Fitting a small helical binder to xanthine dehydrogenase

How can one small protein cover a greasy patch while satisfying the charges around it? That was the problem posed by a site on xanthine dehydrogenase from Chengkuizengella, where aromatic and aliphatic side chains lay among arginines and aspartates. Burying hydrocarbon generally pays, whereas taking water away from a charge is costly unless a partner replaces it. The structures and binding outcomes here were all computed predictions, not measured results.

The target sequence was: MMSDPIIGVLLAAGKSKRMGNNKLKLPLGEQTLGNITLKEAIKSSLDHLVVVTNKQDHLQWISPFLLSPLLRDKWTQQTCKSAIKGQAYSIKCGVKKAMQLQAKSIMILLADQPFISKDIINKLIERYLHNENAYFIAASFLNRIRPPILFSHQMFPILMQLEGDIGARYILGNEKWQEKGIIVPFEDPIPFLDVDTREDYEFAKNVWKSLKMTKC

The starting binder, 67 residues long, was: MSEEDIDLLNWAPGFKPDDEDDNLALIKIAVYLYVAKKYYKQGDYEKFEEYFKEFLKYLKKLKEKKQ

The binder's second helix made most of the contacts. Its Ile27, Ala30, Val31, Tyr32 and Tyr34 covered a surface that included target Phe141, Pro189, Ile190, Phe192 and Phe203. Binder Glu20 paired with target Arg144 and Arg169, and binder Lys28 with target Asp200. Each step put mutations into the best binder so far, called the reference, and was judged against it computationally.

The first step put methionine in place of Ile27, glycine in place of Ala30 and tyrosine in place of Lys38, and the calculation strongly disfavored it. No reliable binding arrangement emerged. Ile27 had rested against target Phe141, Arg146, Phe192 and Leu193, and Ala30 against Phe141 and Pro189, while Lys38 had only grazed the target. Disturbed packing and a helix loosened by glycine were plausible causes.

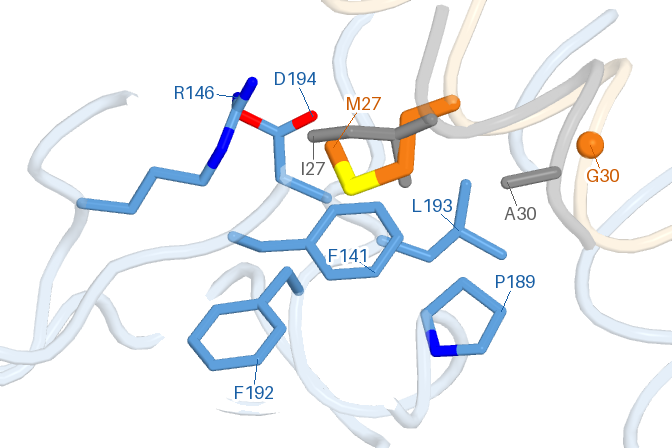
Methionine in place of Ile27 and glycine in place of Ala30, overlaid on the earlier pose near target Phe141 and Pro189, with old side chains gray, new ones orange and target residues blue. In every panel, a dashed line is a polar contact in that particular model; only those that persist from model to model count as bonds in the text.

Next came arginine in place of Glu20, glutamine in place of Lys28 and asparagine in place of Asp44, a disfavored set. Arg20 found target Asp194 but gave up both arginine partners. Gln28 reduced the salt bridge with target Asp200 to a hydrogen bond, and loop position 44 made no lasting contact either way. The lost charge pairs probably outweighed the new one.

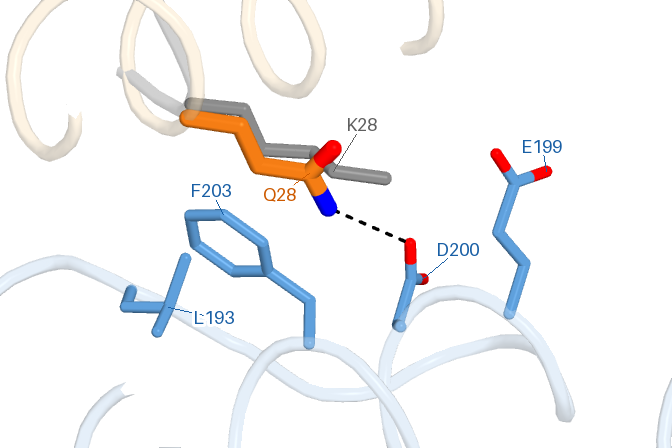
Glutamine in place of Lys28, beside target Asp200 and Phe203.

Leucine in place of Lys38, with phenylalanine in place of Tyr58, was favored, and both entered the reference. Leu38 brushed target Leu211 and Thr214, where lysine had brushed Ser210 and Leu211. Position 58, on the third helix, lost a faint contact with target Glu199, while binder Tyr39 gained a hydrogen bond to target Ser210. These small shifts did not clearly explain the gain.

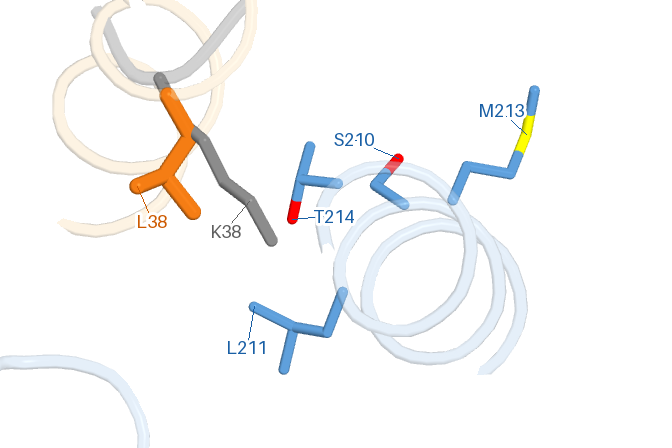
Leucine in place of Lys38, near target Leu211 and Thr214.

Glutamate in place of both Asp21 and Tyr34 was disfavored by the calculation. Position 21 lost its salt bridge to target Arg18. Glu34 still touched target Pro189 and Ile190, but it set a negative charge beside Asp188, against which the tyrosine had packed. That repulsion was a likely cost, though contacts also shifted elsewhere.

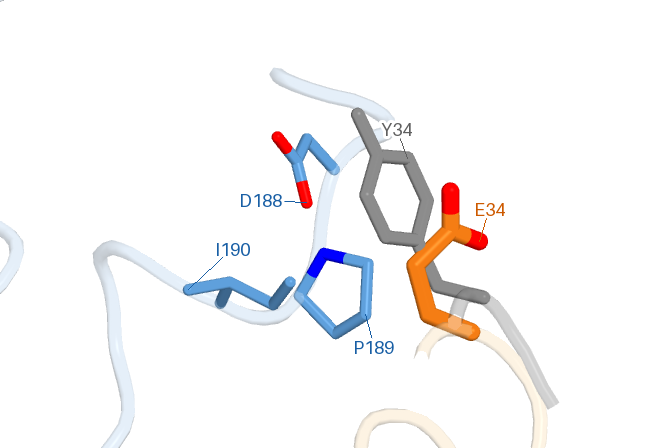
Glutamate in place of Tyr34, beside target Asp188, Pro189 and Ile190.

With leucine in place of Glu20 and asparagine in place of Asp21, the design was heavily disfavored. It could no longer be placed on the target with confidence. The two acids had paired with target Arg144, Arg169 and Arg18, so neutralizing both may have removed an electrostatic anchor at the start of the second helix.

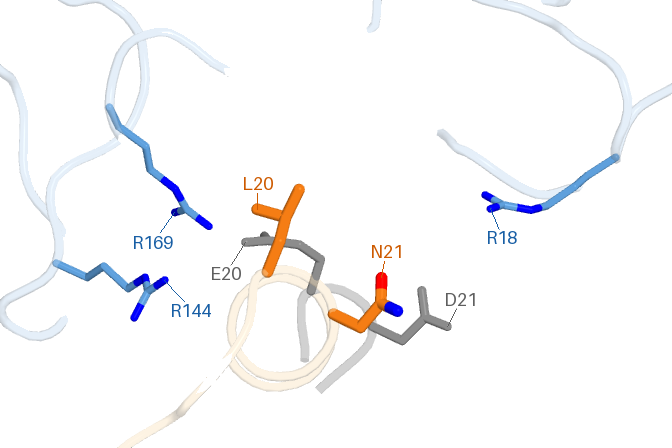
Leucine in place of Glu20 and asparagine in place of Asp21, with target Arg18, Arg144 and Arg169.

The following step tried glutamine in place of Tyr34 and serine in place of Val35, and it was disfavored by a wide margin. Gln34 hydrogen-bonded to target Asp188 but left Ile190, and Ser35 lost the valine's light touch on Ile190 and Ser210. Binder Val31 and Tyr39 also lost some contacts. Two polar replacements probably thinned the nonpolar face too much.

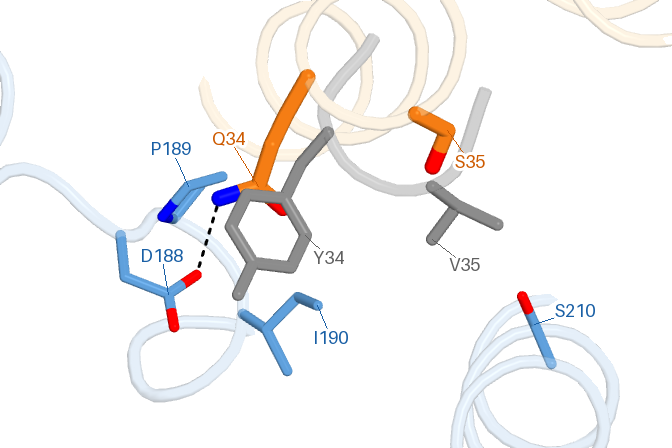
Glutamine in place of Tyr34 and serine in place of Val35, near target Asp188, Ile190 and Ser210.

Lysine in place of Leu24 and asparagine in place of Tyr32 made a pair that the calculation favored, and both were carried forward. The leucine had hardly engaged its acidic surroundings, whereas Lys24 formed salt bridges with target Asp194 and Asp196. Asn32 kept contact with target Phe203, binder Phe58 joined it there, and binder Tyr51 gained a hydrogen bond to target Ser210. Charge matching seemed the likeliest benefit, although neither mutation was tested alone.

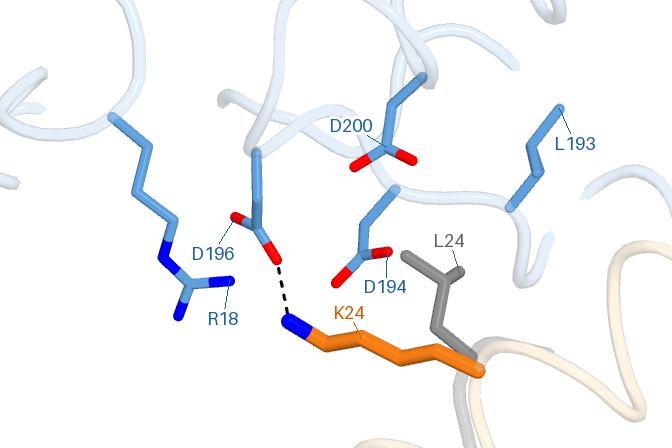
Lysine in place of Leu24, among target Asp194, Asp196 and Asp200.

Glutamine in place of Glu20, together with asparagine in place of Leu38, came out disfavored. The salt bridge to target Arg144 became a hydrogen bond, and position 38 let go of target Thr214. Binder Tyr39 and Tyr51 also lost their hydrogen bonds to target Ser210. Either the missing charge or the missing packing could have been responsible.

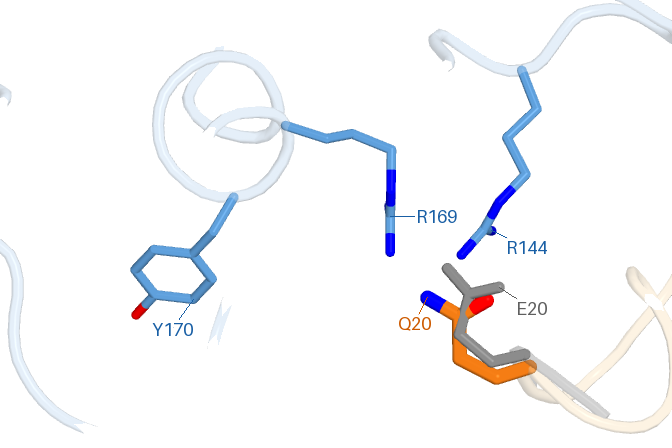
Glutamine in place of Glu20, near target Arg144 and Arg169.

Arginine in place of Tyr34 and phenylalanine in place of Tyr39 were neither favored nor disfavored, so the reference stood. Arg34 paired with target Asp188 while still lying against Pro189 and Ile190. Phe39 gave up the hydrogen bond to target Ser210 and added packing on Met213. Both looked like roughly even trades.

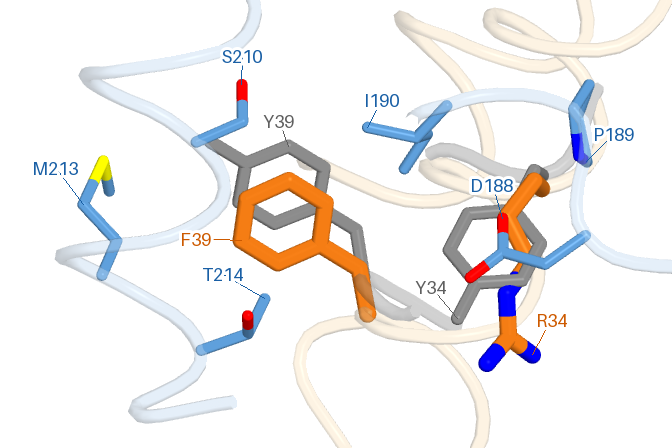
Arginine in place of Tyr34 and phenylalanine in place of Tyr39, with target Asp188, Ser210 and Met213.

Alanine in place of Asn32 and methionine in place of Phe58 left the prediction about level, and were not kept. Both new side chains touched target Phe203, as the old ones had, suggesting that this ring accepted different neighbors.

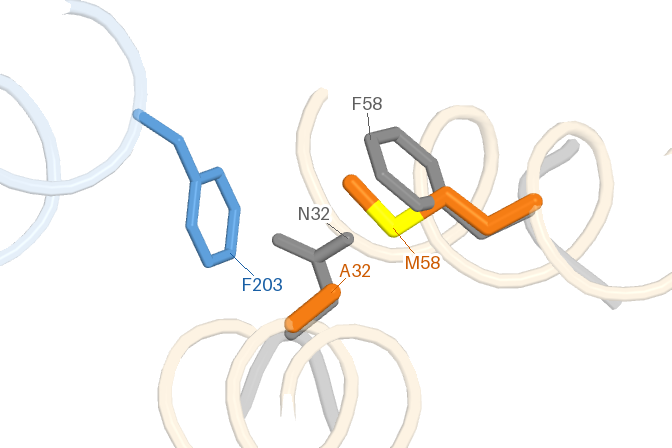
Alanine in place of Asn32 and methionine in place of Phe58, around target Phe203.

Then came methionine in place of Asn23, phenylalanine in place of Tyr39 and tryptophan in place of Tyr51. The calculation favored the trio, which became the reference. Met23 added target Leu142 to the existing contact with Arg144. Trp51 kept a hydrogen bond to target Ser210 while spreading its larger ring over Asn206 and Val207, and Phe39 again reached Met213. Binder Leu26 also met target Leu142, and binder Glu20 switched from target Arg144 to Arg146. Since Phe39 had appeared in a neutral step, the added packing at 23 and 51 was the more probable source of the gain.

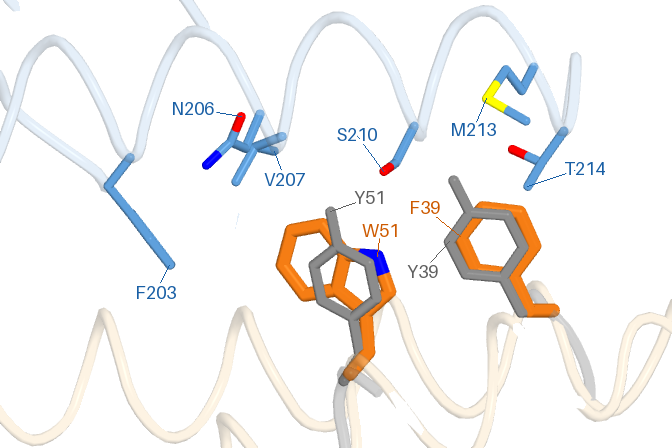
Phenylalanine in place of Tyr39 and tryptophan in place of Tyr51, along target Asn206, Val207, Ser210 and Met213.

Asparagine in place of Asp19, aspartate in place of Glu20 and lysine in place of Tyr34 made little difference to the calculation, and the reference stayed. Loop position 19 remained out of contact, and the shorter acid at 20 still reached target Arg146 and Arg169. Lys34 paired with target Asp188 and covered Pro189 and Ile190, its hydrocarbon stem apparently standing in for the ring.

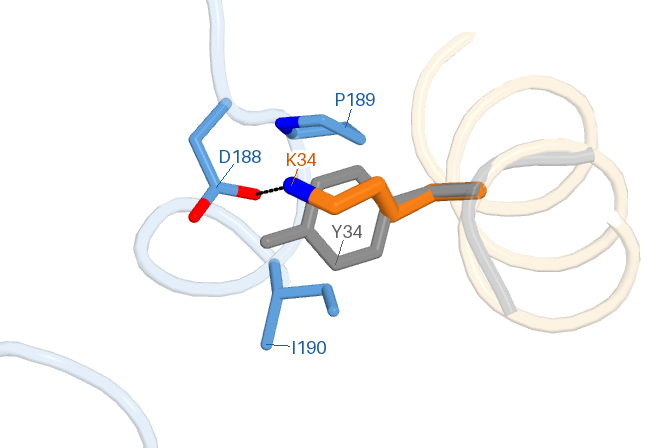
Lysine in place of Tyr34, beside target Asp188, Pro189 and Ile190.

Another step combined glutamate in place of Asp18, glutamate in place of Asp21 and lysine in place of Tyr34. The calculation was indifferent, and none was retained. Binder positions 18 and 21 had no stable target contact before or after, and Lys34 repeated its pairing with target Asp188. This tolerance of Glu21 hinted that Glu34 had been the earlier liability, though the reference had since changed.

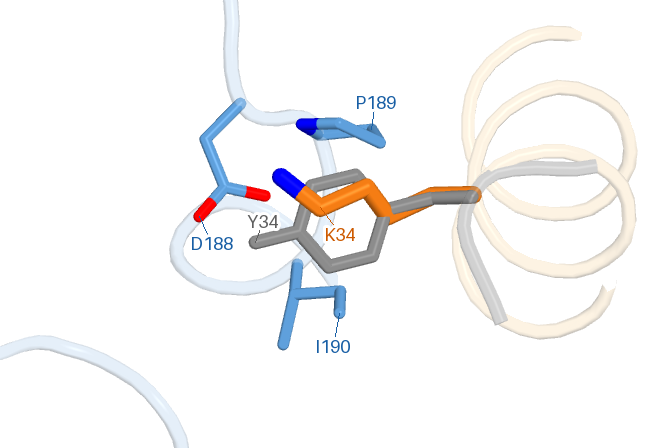
Target Asp188, Pro189 and Ile190 around lysine in place of binder Tyr34.

Arginine in place of Lys24, valine in place of Leu26 and arginine in place of Ile27 were disfavored together. Arg24 still paired with target aspartates, but Val26 scarcely reached target Leu142. Arg27 gained a salt bridge to target Asp194 and a hydrogen bond to the Phe192 backbone, yet it left Leu193 and sat close to positive Arg146. Putting a charge into that patch may have cost more than the new bonds returned.

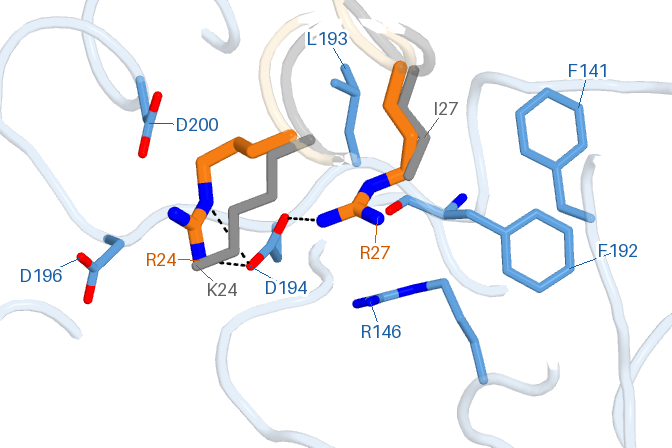
Arginine in place of both Ile27 and Lys24, near target Arg146, Phe192, Asp194 and Asp200.

Given isoleucine in place of Pro17 and tyrosine in place of Phe58, the calculation disfavored the design. Ile17, in a loop, kept the backbone hydrogen bond to target Arg144 and added packing there. Tyr58 left target Phe203 for a faint contact with Glu199. Contacts grew elsewhere, so the cause was uncertain, but the restored hydroxyl or the loss of proline's rigidity could have contributed.

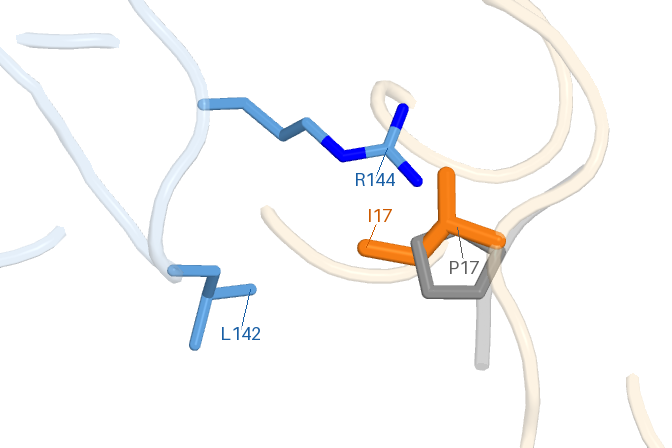
Isoleucine in place of Pro17, near target Leu142 and Arg144.

Aspartate in place of Glu20 with alanine in place of Gln42 was about equally favored, leaving the reference unchanged. Asp20 held target Arg146 and Arg169 as before. Ala42 lost the glutamine's packing on target Thr214 and its hydrogen bond to that backbone, contacts that therefore seemed dispensable.

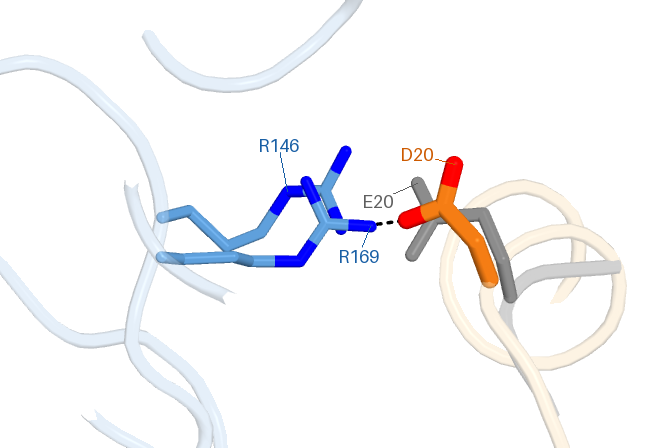
Aspartate in place of Glu20, with target Arg146 and Arg169.

Glutamine in place of Pro17 and tyrosine in place of Ile27 were sharply disfavored by the calculation. Gln17 preserved the backbone hydrogen bond to target Arg144. Tyr27, however, kept only target Phe141, losing Arg146, Phe192 and Leu193. Binder Glu20 also parted from target Arg146, and binder Leu38 from target Thr214, as though the bulky ring had unseated the helix.

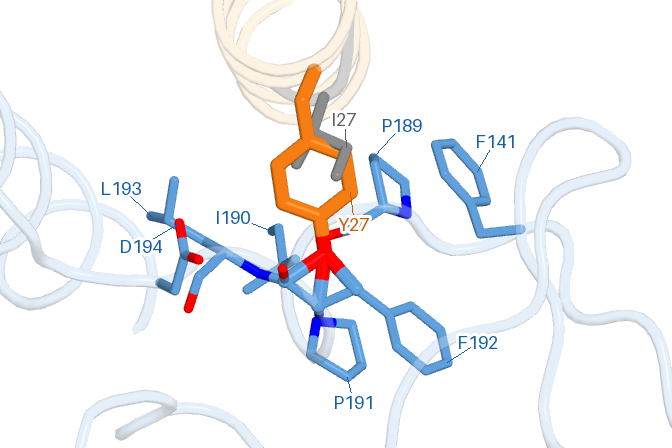
Tyrosine in place of Ile27, near target Phe141, Phe192 and Leu193.

The best design overall came from the eleventh step. It differed from the start by Met23, Lys24, Asn32, Leu38, Phe39, Trp51 and Phe58, was strongly favored over it, and had a confidently predicted interface.

Its sequence was: MSEEDIDLLNWAPGFKPDDEDDMKALIKIAVNLYVAKLFYKQGDYEKFEEWFKEFLKFLKKLKEKKQ

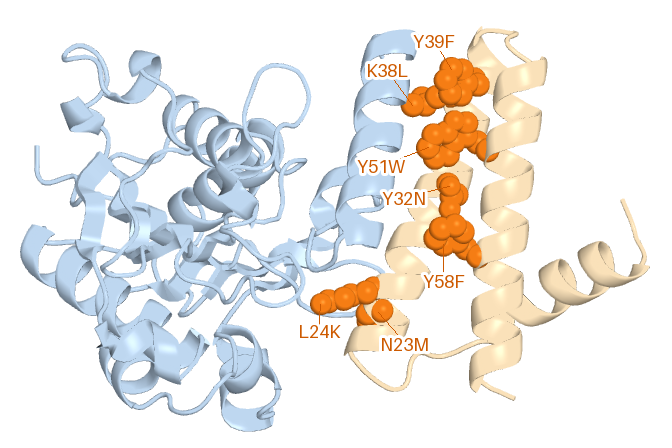
The whole final complex, with the target pale blue, the binder pale orange and side chains that differ from the start as orange spheres.

Taken together, the predictions favored a compact nonpolar center, with binder Ile27, Ala30 and Val31 over target Phe141, Pro189 and their neighbors. Around it they favored matched charges: glutamate or aspartate at binder position 20 for the target's arginines, and lysines at 24 and 28 for its aspartates. Binder position 34 accepted tyrosine, lysine or arginine, each able to cover target Pro189 and Ile190 without repelling Asp188. The favored designs extended their packing through binder Met23, Leu38 and Trp51, with an aromatic ring at 39 and phenylalanine or methionine at 58.

Because mutations came in groups, the warnings remained inferences. The predictions went against designs that removed the acid at binder position 20, replaced Ile27 with something longer, bulkier or charged, put glycine at 30, set an acid beside target Asp188, or traded packing at 34, 35 and 38 for small, neutral polar side chains.